User: The target is a DUF6841 domain-containing protein from Woeseia sp.

Target sequence: MRLGKREILVGLVFLFGQLAHADDASAKIYEYFGVFNDKDLEQITNNIYAMPLLVGGGEGHLVWNDAESATNSLRNTYKEIESRGWKASVIDNTKTCTLSANLALVDVKFSRMNGEGKAIPPEIRTTLYVLKKTAEGWRIIAFFGHGSAHRPSC

Starting nanobody, numbered sequentially: QVQLQESGGGTVQPGGSLKLSCSAAPETSISSFTMGWFRQAPGQEREFVAGIMSSGLVTYYADSVKGRFTISRDNAMNAVYLQMNSVKAEDTAVYYCAAMKYPGRLGNPDNYDYWGQGTQVTVSS

Here is the predicted structure of the unmutated complex.
């Protein structure tokens, strides 16, 4: 039985043909933030990312070709954010655009929190995630930090 | 379907202390959840008291309890606790434990997916 966001159905039962796509992609992003906060690199590289992974934002972009390169890059990311007091990242909201049955965009506004539950600047953090549905489920194939208050509309 | 059970409620004198516990059945681990305590006094809306993320490294408190209450967790015991010190009459309420499956703002009740049935705390002389 699927759990949706809202399913006020009178008759019973229910299946929404269109429900599965948007909720499933955004659900993978919520799962990602959880395992990222746990620093569970094996779960991230095996069950969240799909390689090759394109990473962008700011001045350039990188391709992470395999689990080893992603793992090394994540370790460096943790070192950098922890040096500024990071203890967890929390999602403030998401905006999801489902482009097809197996391709979606999820833009995430999130905060980085220190141990006292206070957000670490900058005040606005946004990242666009591109997800593709594989035989094993939705996977992140690219993401781009943008810091913009402009969010996708679809 | 996470079933949360609070315990440890009761009557306590002003200035006293009380420790609340919240646990889930052994087959349902809460170690990956952010956990929170909320309270509701008669005629009032449910309000946030304290929250703790899965790692135990992030805690957050309502201003009204900061310095007096401490939230903690013991993932091996599948439990979260609220130590209430220096209690005041205004702390009288039903206290609810809640769990958030995925990380969100700790003070926002809409982020919590599972709720316990509550335990009464009464501060009276």
């Amino acid at each position: 039985m699927r759990l949706g966001k809202r399913e006020i159905l009178v008759g019973l039962v229910f299946l929404f043909g269109q429900l599965a796509h948007a909720d499933d992609a955004s659900a993978k992003i919520y799962e990602y933030f959880g395992v990222f906060n746990d620093k569970d690199l094996e779960q991230i590289t095996n069950n969240i990312y799909a390689m090759p992974l394109l990473v962008g934002g700011g001045e350039g972009h990188l391709v992470w070709n395999d689990a080893e390169s992603a793992t090394n890059s994540l370790r460096n990311t943790y070192k950098e954010i922890e040096s500024r007091g990071w203890k967890a990242s929390v999602i403030d909201n998401t905006k999801t655009c489902t482009l097809s049955a197996n391709l979606a965009l999820v833009d995430v506004k999130f905060s980085r929190m220190n141990g006292e539950g206070k957000a670490i600047p900058p005040e606005i953090r946004t990242t666009l995630y591109v997800l593709k549905k594989t035989a094993e489920g939705w996977r992140i194939i690219a993401f781009f930090g943008h810091g913009s208050a402009h969010r996708p509309s679809c | 379907q996470v079933q949360l059970q609070e315990s440890g409620g009761g009557t306590v004198q002003p200035g006293g202390s009380l420790k609340l516990s919240c646990s889930a059945a052994p087959e349902t681990s809460i170690s990956s959840f952010t956990m929170g305590w909320f309270r509701q006094a008669p005629g009032q809306e449910r309000e946030f008291v304290a929250g703790i993320m899965s790692s135990g490294l992030v805690t957050y408190y309502a201003d009204s309890v900061k310095g007096r209450f401490t939230i903690s967790r013991d993932n091996a015991m599948n439990a979260v606790y609220l130590q209430m010190n220096s209690v005041k009459a205004e702390d009288t309420a039903v206290y609810y434990c809640a769990a958030m499956k995925y990380p969100g703002r700790l003070g926002n009740p809409d982020n919590y997916d599972y709720w316990g049935q509550g335990t009464q705390v009464t501060v009276s002389s």

All structures and binding outcomes here are computed, not measured.

What does G104D/R105Y do in CDR3? G104 grazes target V90 and I91, while R105 forms a salt bridge with target D92 and a hydrogen bond with S111.

Expert: Predicted affinity decreases, and no reliable pose emerges. Removing a positive charge and adding a negative one near target D92 may be responsible.

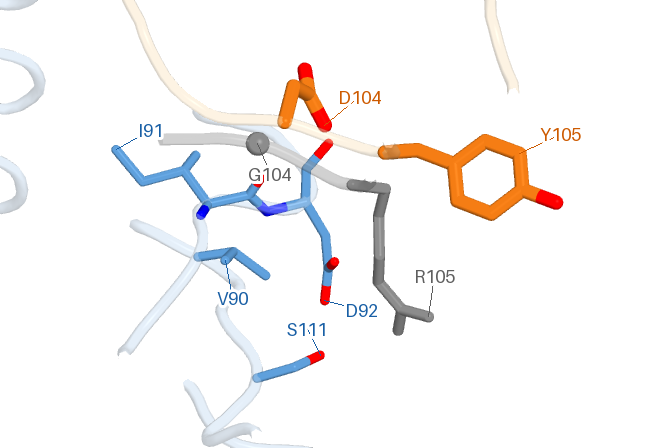
G104D/R105Y overlaid on the template's pose near target V90, I91, D92 and S111, with old side chains gray, new ones orange and target residues blue. Dashes in these pictures mark polar contacts in a single prediction; the description keeps to bonds found in a majority of the models.

User: And Y60K/P103M? Y60, in CDR2, brushes target E116 and G117. P103 sits against target F33, G34 and V90, and shares a backbone hydrogen bond with I91.

Expert: The pair is predicted to be deleterious, leaving the pose uncertain. Methionine may be too long for proline's place, though K60 could also contribute.

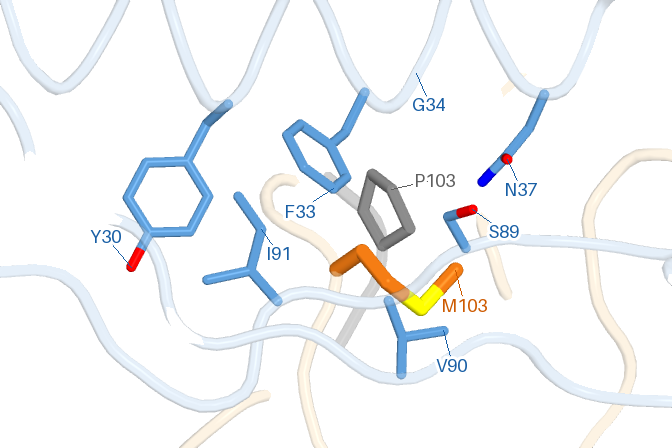
P103M overlaid on the template's pose near target F33, G34, V90 and I91.

User: What about V58I/Y102L? V58 rests on target K87, and Y102 on target Y30 and E31.

Expert: Predicted affinity decreases. Without a dependable pose, the cause stays open, and the starting nanobody remains the template.

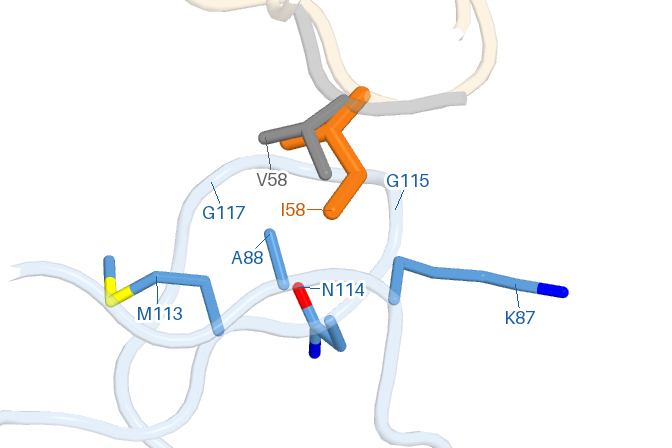
V58I overlaid on the template's pose near target K87, A88 and M113.

User: S55 in CDR2 has no consistent contact with the target. How does S55N fare?

Expert: Predicted affinity increases sharply, making this the template. N55 hydrogen-bonds to the backbone of target N37 and K87. Its amide probably reaches groups that the shorter serine cannot.

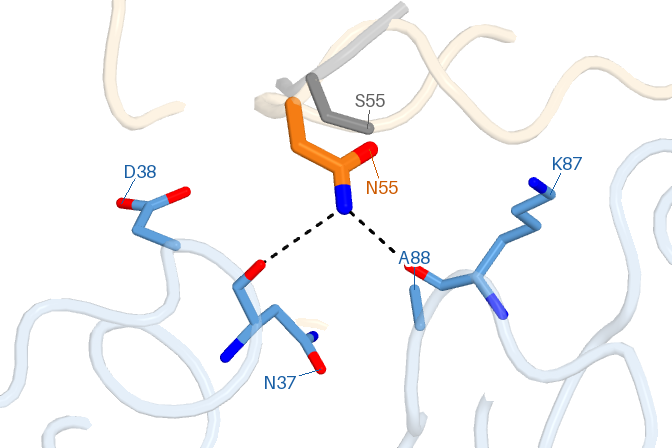
S55N beside target N37, D38, K87 and A88.

User: Its neighbor S54 lightly touches target D38. What happens with S54E?

Expert: It is predicted to be strongly deleterious. E54 puts a negative charge close to target D38, and the two likely repel.

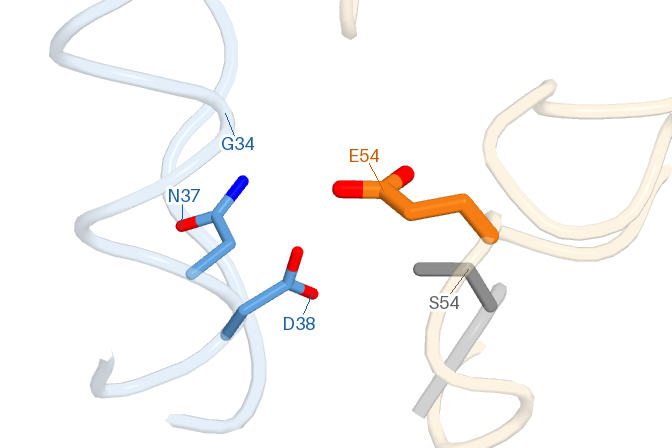
S54E beside target G34, N37 and D38.

User: How about L57V/Y102M? L57 lies against target K87, and Y102 against target Y30.

Expert: Predicted affinity decreases steeply, with no trustworthy pose. The shorter valine or the loss of the aromatic ring could each weaken packing.

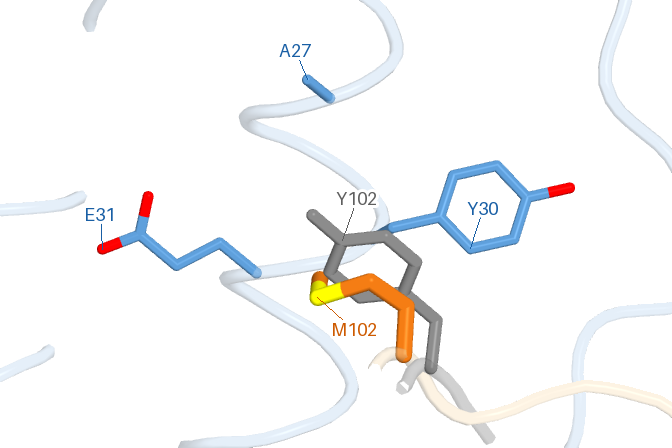
Y102M near target A27, Y30 and E31.

User: And N55G/L57G? N55 bonds to the backbone of target N37 and K87, and L57 leans on that lysine.

Expert: This design is predicted to be highly deleterious, and its placement is unresolved. Glycines supply neither amide nor hydrophobic surface, and may also loosen CDR2.

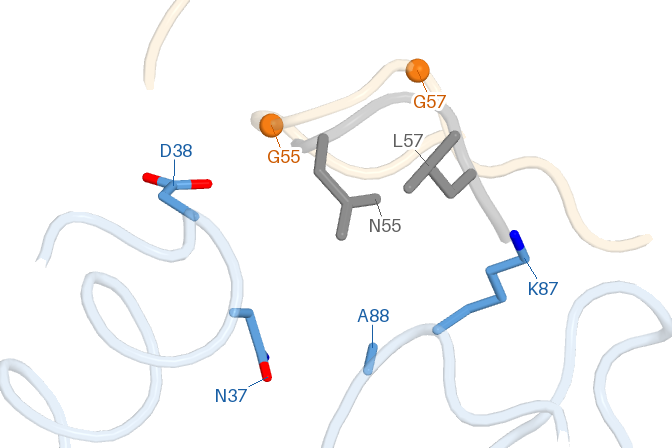
N55G/L57G near target N37, D38, K87 and A88.

User: What of F33Y/G104K? The nanobody's F33, in CDR1, has no lasting target contact, and G104 skims target V90 and I91.

Expert: The combination is predicted to be beneficial and becomes the template. Y33 also lacks a steady contact, while K104 packs against target Y30. Lysine's long chain lying on that ring may help, but the two mutations' effects cannot be separated.

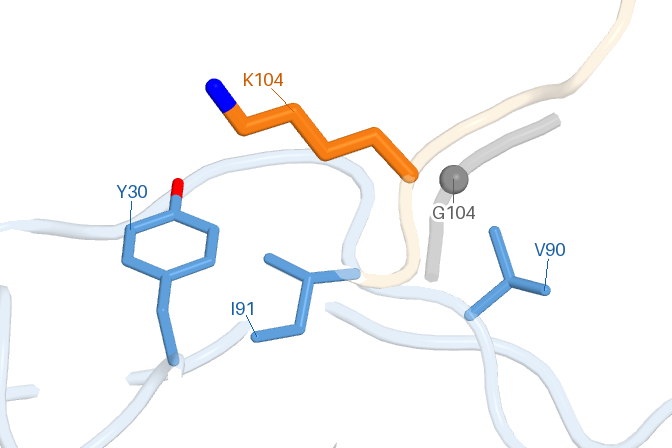
G104K beside target Y30, V90 and I91.

User: What does T34N/Y60P do? The nanobody's T34 makes no regular target contact, and Y60 now rests on target G117.

Expert: Predicted affinity increases greatly, so both mutations join the template. N34 has no steady contact either, and P60 only brushes target E116 and G117. These contacts do not explain the gain; an effect on loop shape is possible.

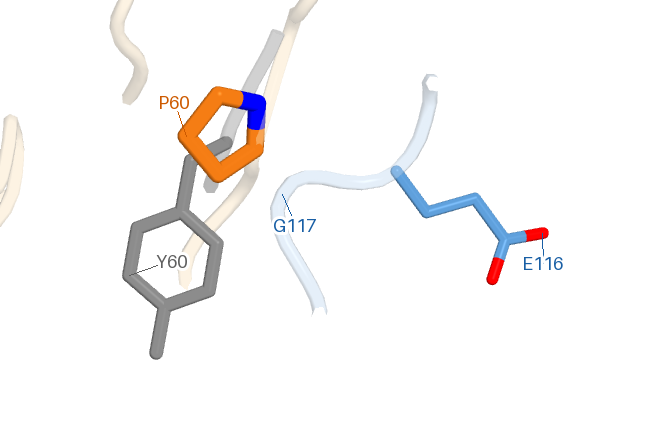
Y60P near target E116 and G117.

User: And N55H/T59I? N55 hydrogen-bonds to target K87's backbone, and T59 pairs backbone to backbone with target G115.

Expert: A large decrease in affinity is predicted. H55 keeps its bond, but I59 loses the pairing and just grazes target G117. The nanobody's V58 leaves target K87, L57 gains target G115 and G117, and P60 settles on G117. This suggests CDR2 shifts unfavorably, through either mutation.

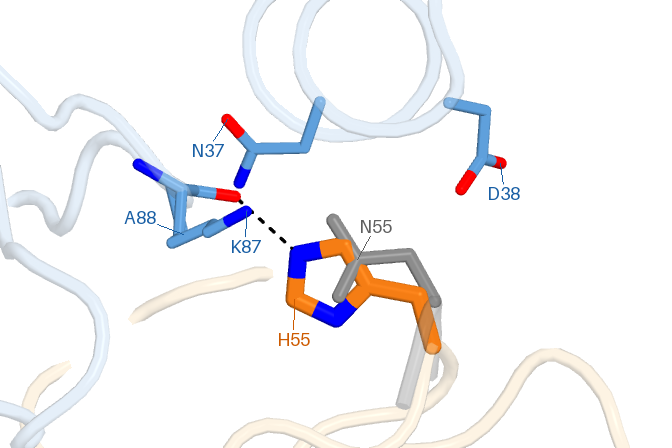
N55H beside target N37, D38, K87 and A88.

User: K104 lies on target Y30. What about K104V?

Expert: Predicted affinity decreases, although V104 touches both target Y30 and I91. Lysine's reach or charge may matter more than the added contact.

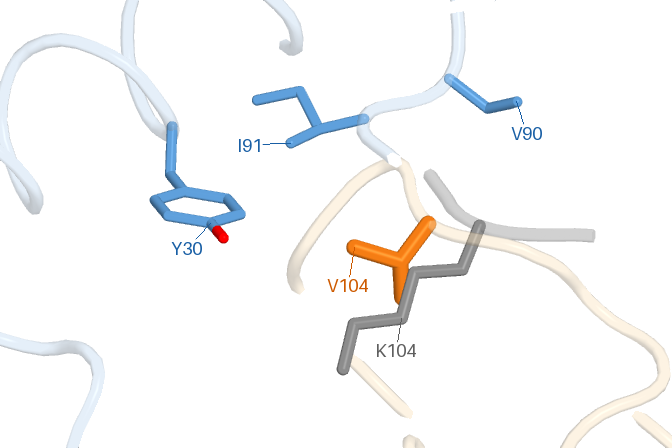
K104V beside target Y30, V90 and I91.

User: What happens with V58N, where valine sits against target K87?

Expert: The mutation is predicted to be severely deleterious. N58 only skims target K87, A88, M113, N114, G115 and G117, though the nanobody's S54 gains a hydrogen bond to target D38. A polar amide probably suits lysine's hydrocarbon stem less well than valine does.

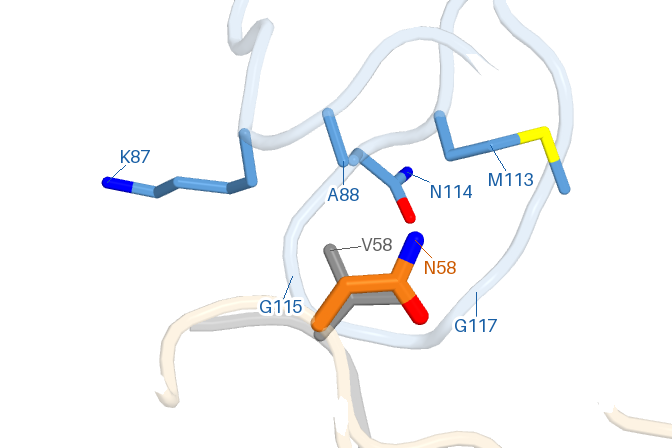
V58N among target K87, A88, M113 and G115.

User: How does Y102H/P103S fare? Y102 contacts target Y30. P103 covers target F33 and G34 and has its backbone bond with I91.

Expert: It is predicted to be about neutral, and the template stays. H102 still packs on target Y30. S103 keeps the I91 bond and trades proline's packing for a hydrogen bond to target N37. A ring at 102 and a small residue at 103 may suffice.

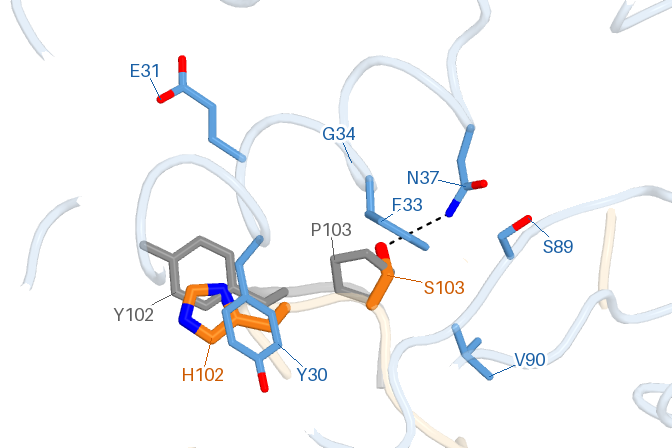
Y102H/P103S near target Y30, F33, G34 and N37.

User: And V58I/Y102E, with V58 on target K87 and Y102 on target Y30?

Expert: Predicted affinity decreases substantially. I58 contacts target K87, A88, M113 and G115, and E102 retains Y30. However, the nanobody's M53 loses target A88 and V90, and P103 loses target G34. Isoleucine may crowd its site, or glutamate may sit poorly near target E31.

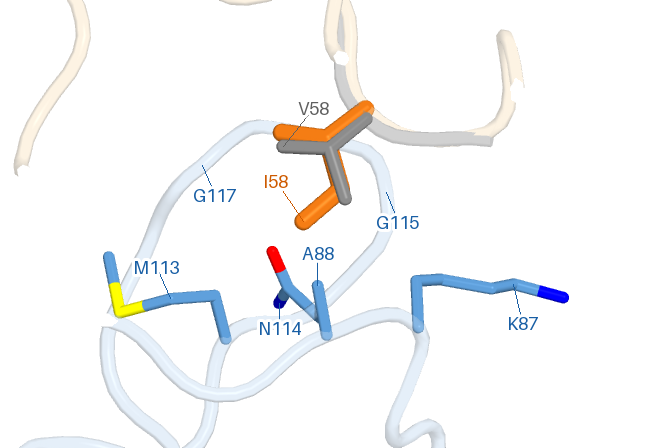
V58I among target K87, A88, M113 and G115.

User: L57 leans on target K87. What does L57I do?

Expert: It is predicted to be deleterious. I57 still touches that lysine, so the contacts give no explanation. Branching nearer the backbone may fit less well.

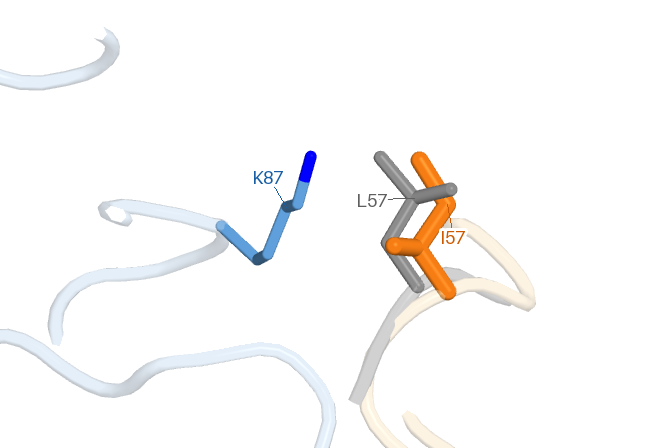
L57I beside target K87.

User: What about N55Y/L57F? N55 bonds to target K87's backbone, and L57 packs against the same residue.

Expert: Predicted affinity decreases markedly. Y55 lies on target N37 and D38 without the hydrogen bond, and F57 merely brushes target G115. Both holds on K87 disappear, perhaps because the rings are too bulky.

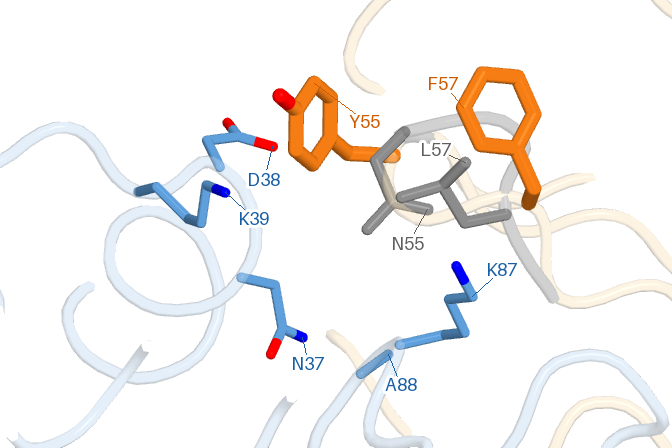
N55Y/L57F near target N37, D38, K87 and A88.

User: Which design is best overall, and what does this target want?

Expert: The best carries F33Y/T34N/S55N/Y60P/G104K. It has a confidently modelled interface and far higher predicted affinity than the start.

Final sequence: QVQLQESGGGTVQPGGSLKLSCSAAPETSISSYNMGWFRQAPGQEREFVAGIMSNGLVTPYADSVKGRFTISRDNAMNAVYLQMNSVKAEDTAVYYCAAMKYPKRLGNPDNYDYWGQGTQVTVSS

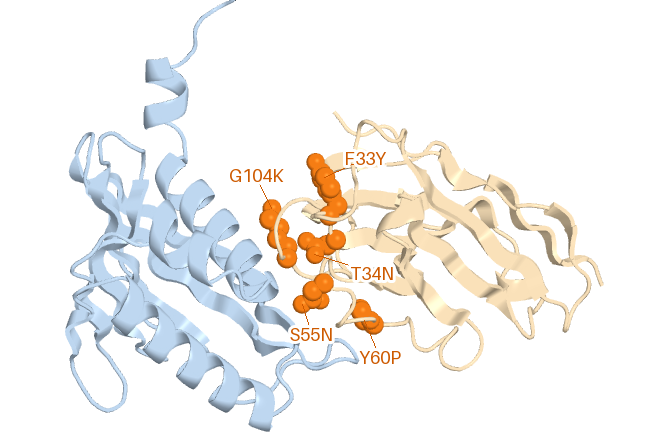
The final complex, with the target pale blue, the nanobody pale orange and mutated side chains as orange spheres.

In CDR2, the predictions favor asparagine at 55, bonding to target K87's backbone, with leucine at 57 and valine at 58 packing on that lysine. M53 covers target A88 and V90, and T59 pairs with target G115's backbone.

In CDR3, they favor a ring at 102 and lysine at 104, both against target Y30, and a small residue at 103 whose backbone bonds to target I91. R105 links to target D92 and S111 and packs on V90 and M113. Support for 59, 102, 103 and 105 comes from paired mutations, so it is less certain, as are the individual roles of the nanobody's Y33, N34 and P60.

The predictions disfavor negative charge at 54 near target D38, a polar amide at 58, isoleucine at 57 and valine in place of K104, as well as paired glycines or bulky aromatics at 55 and 57.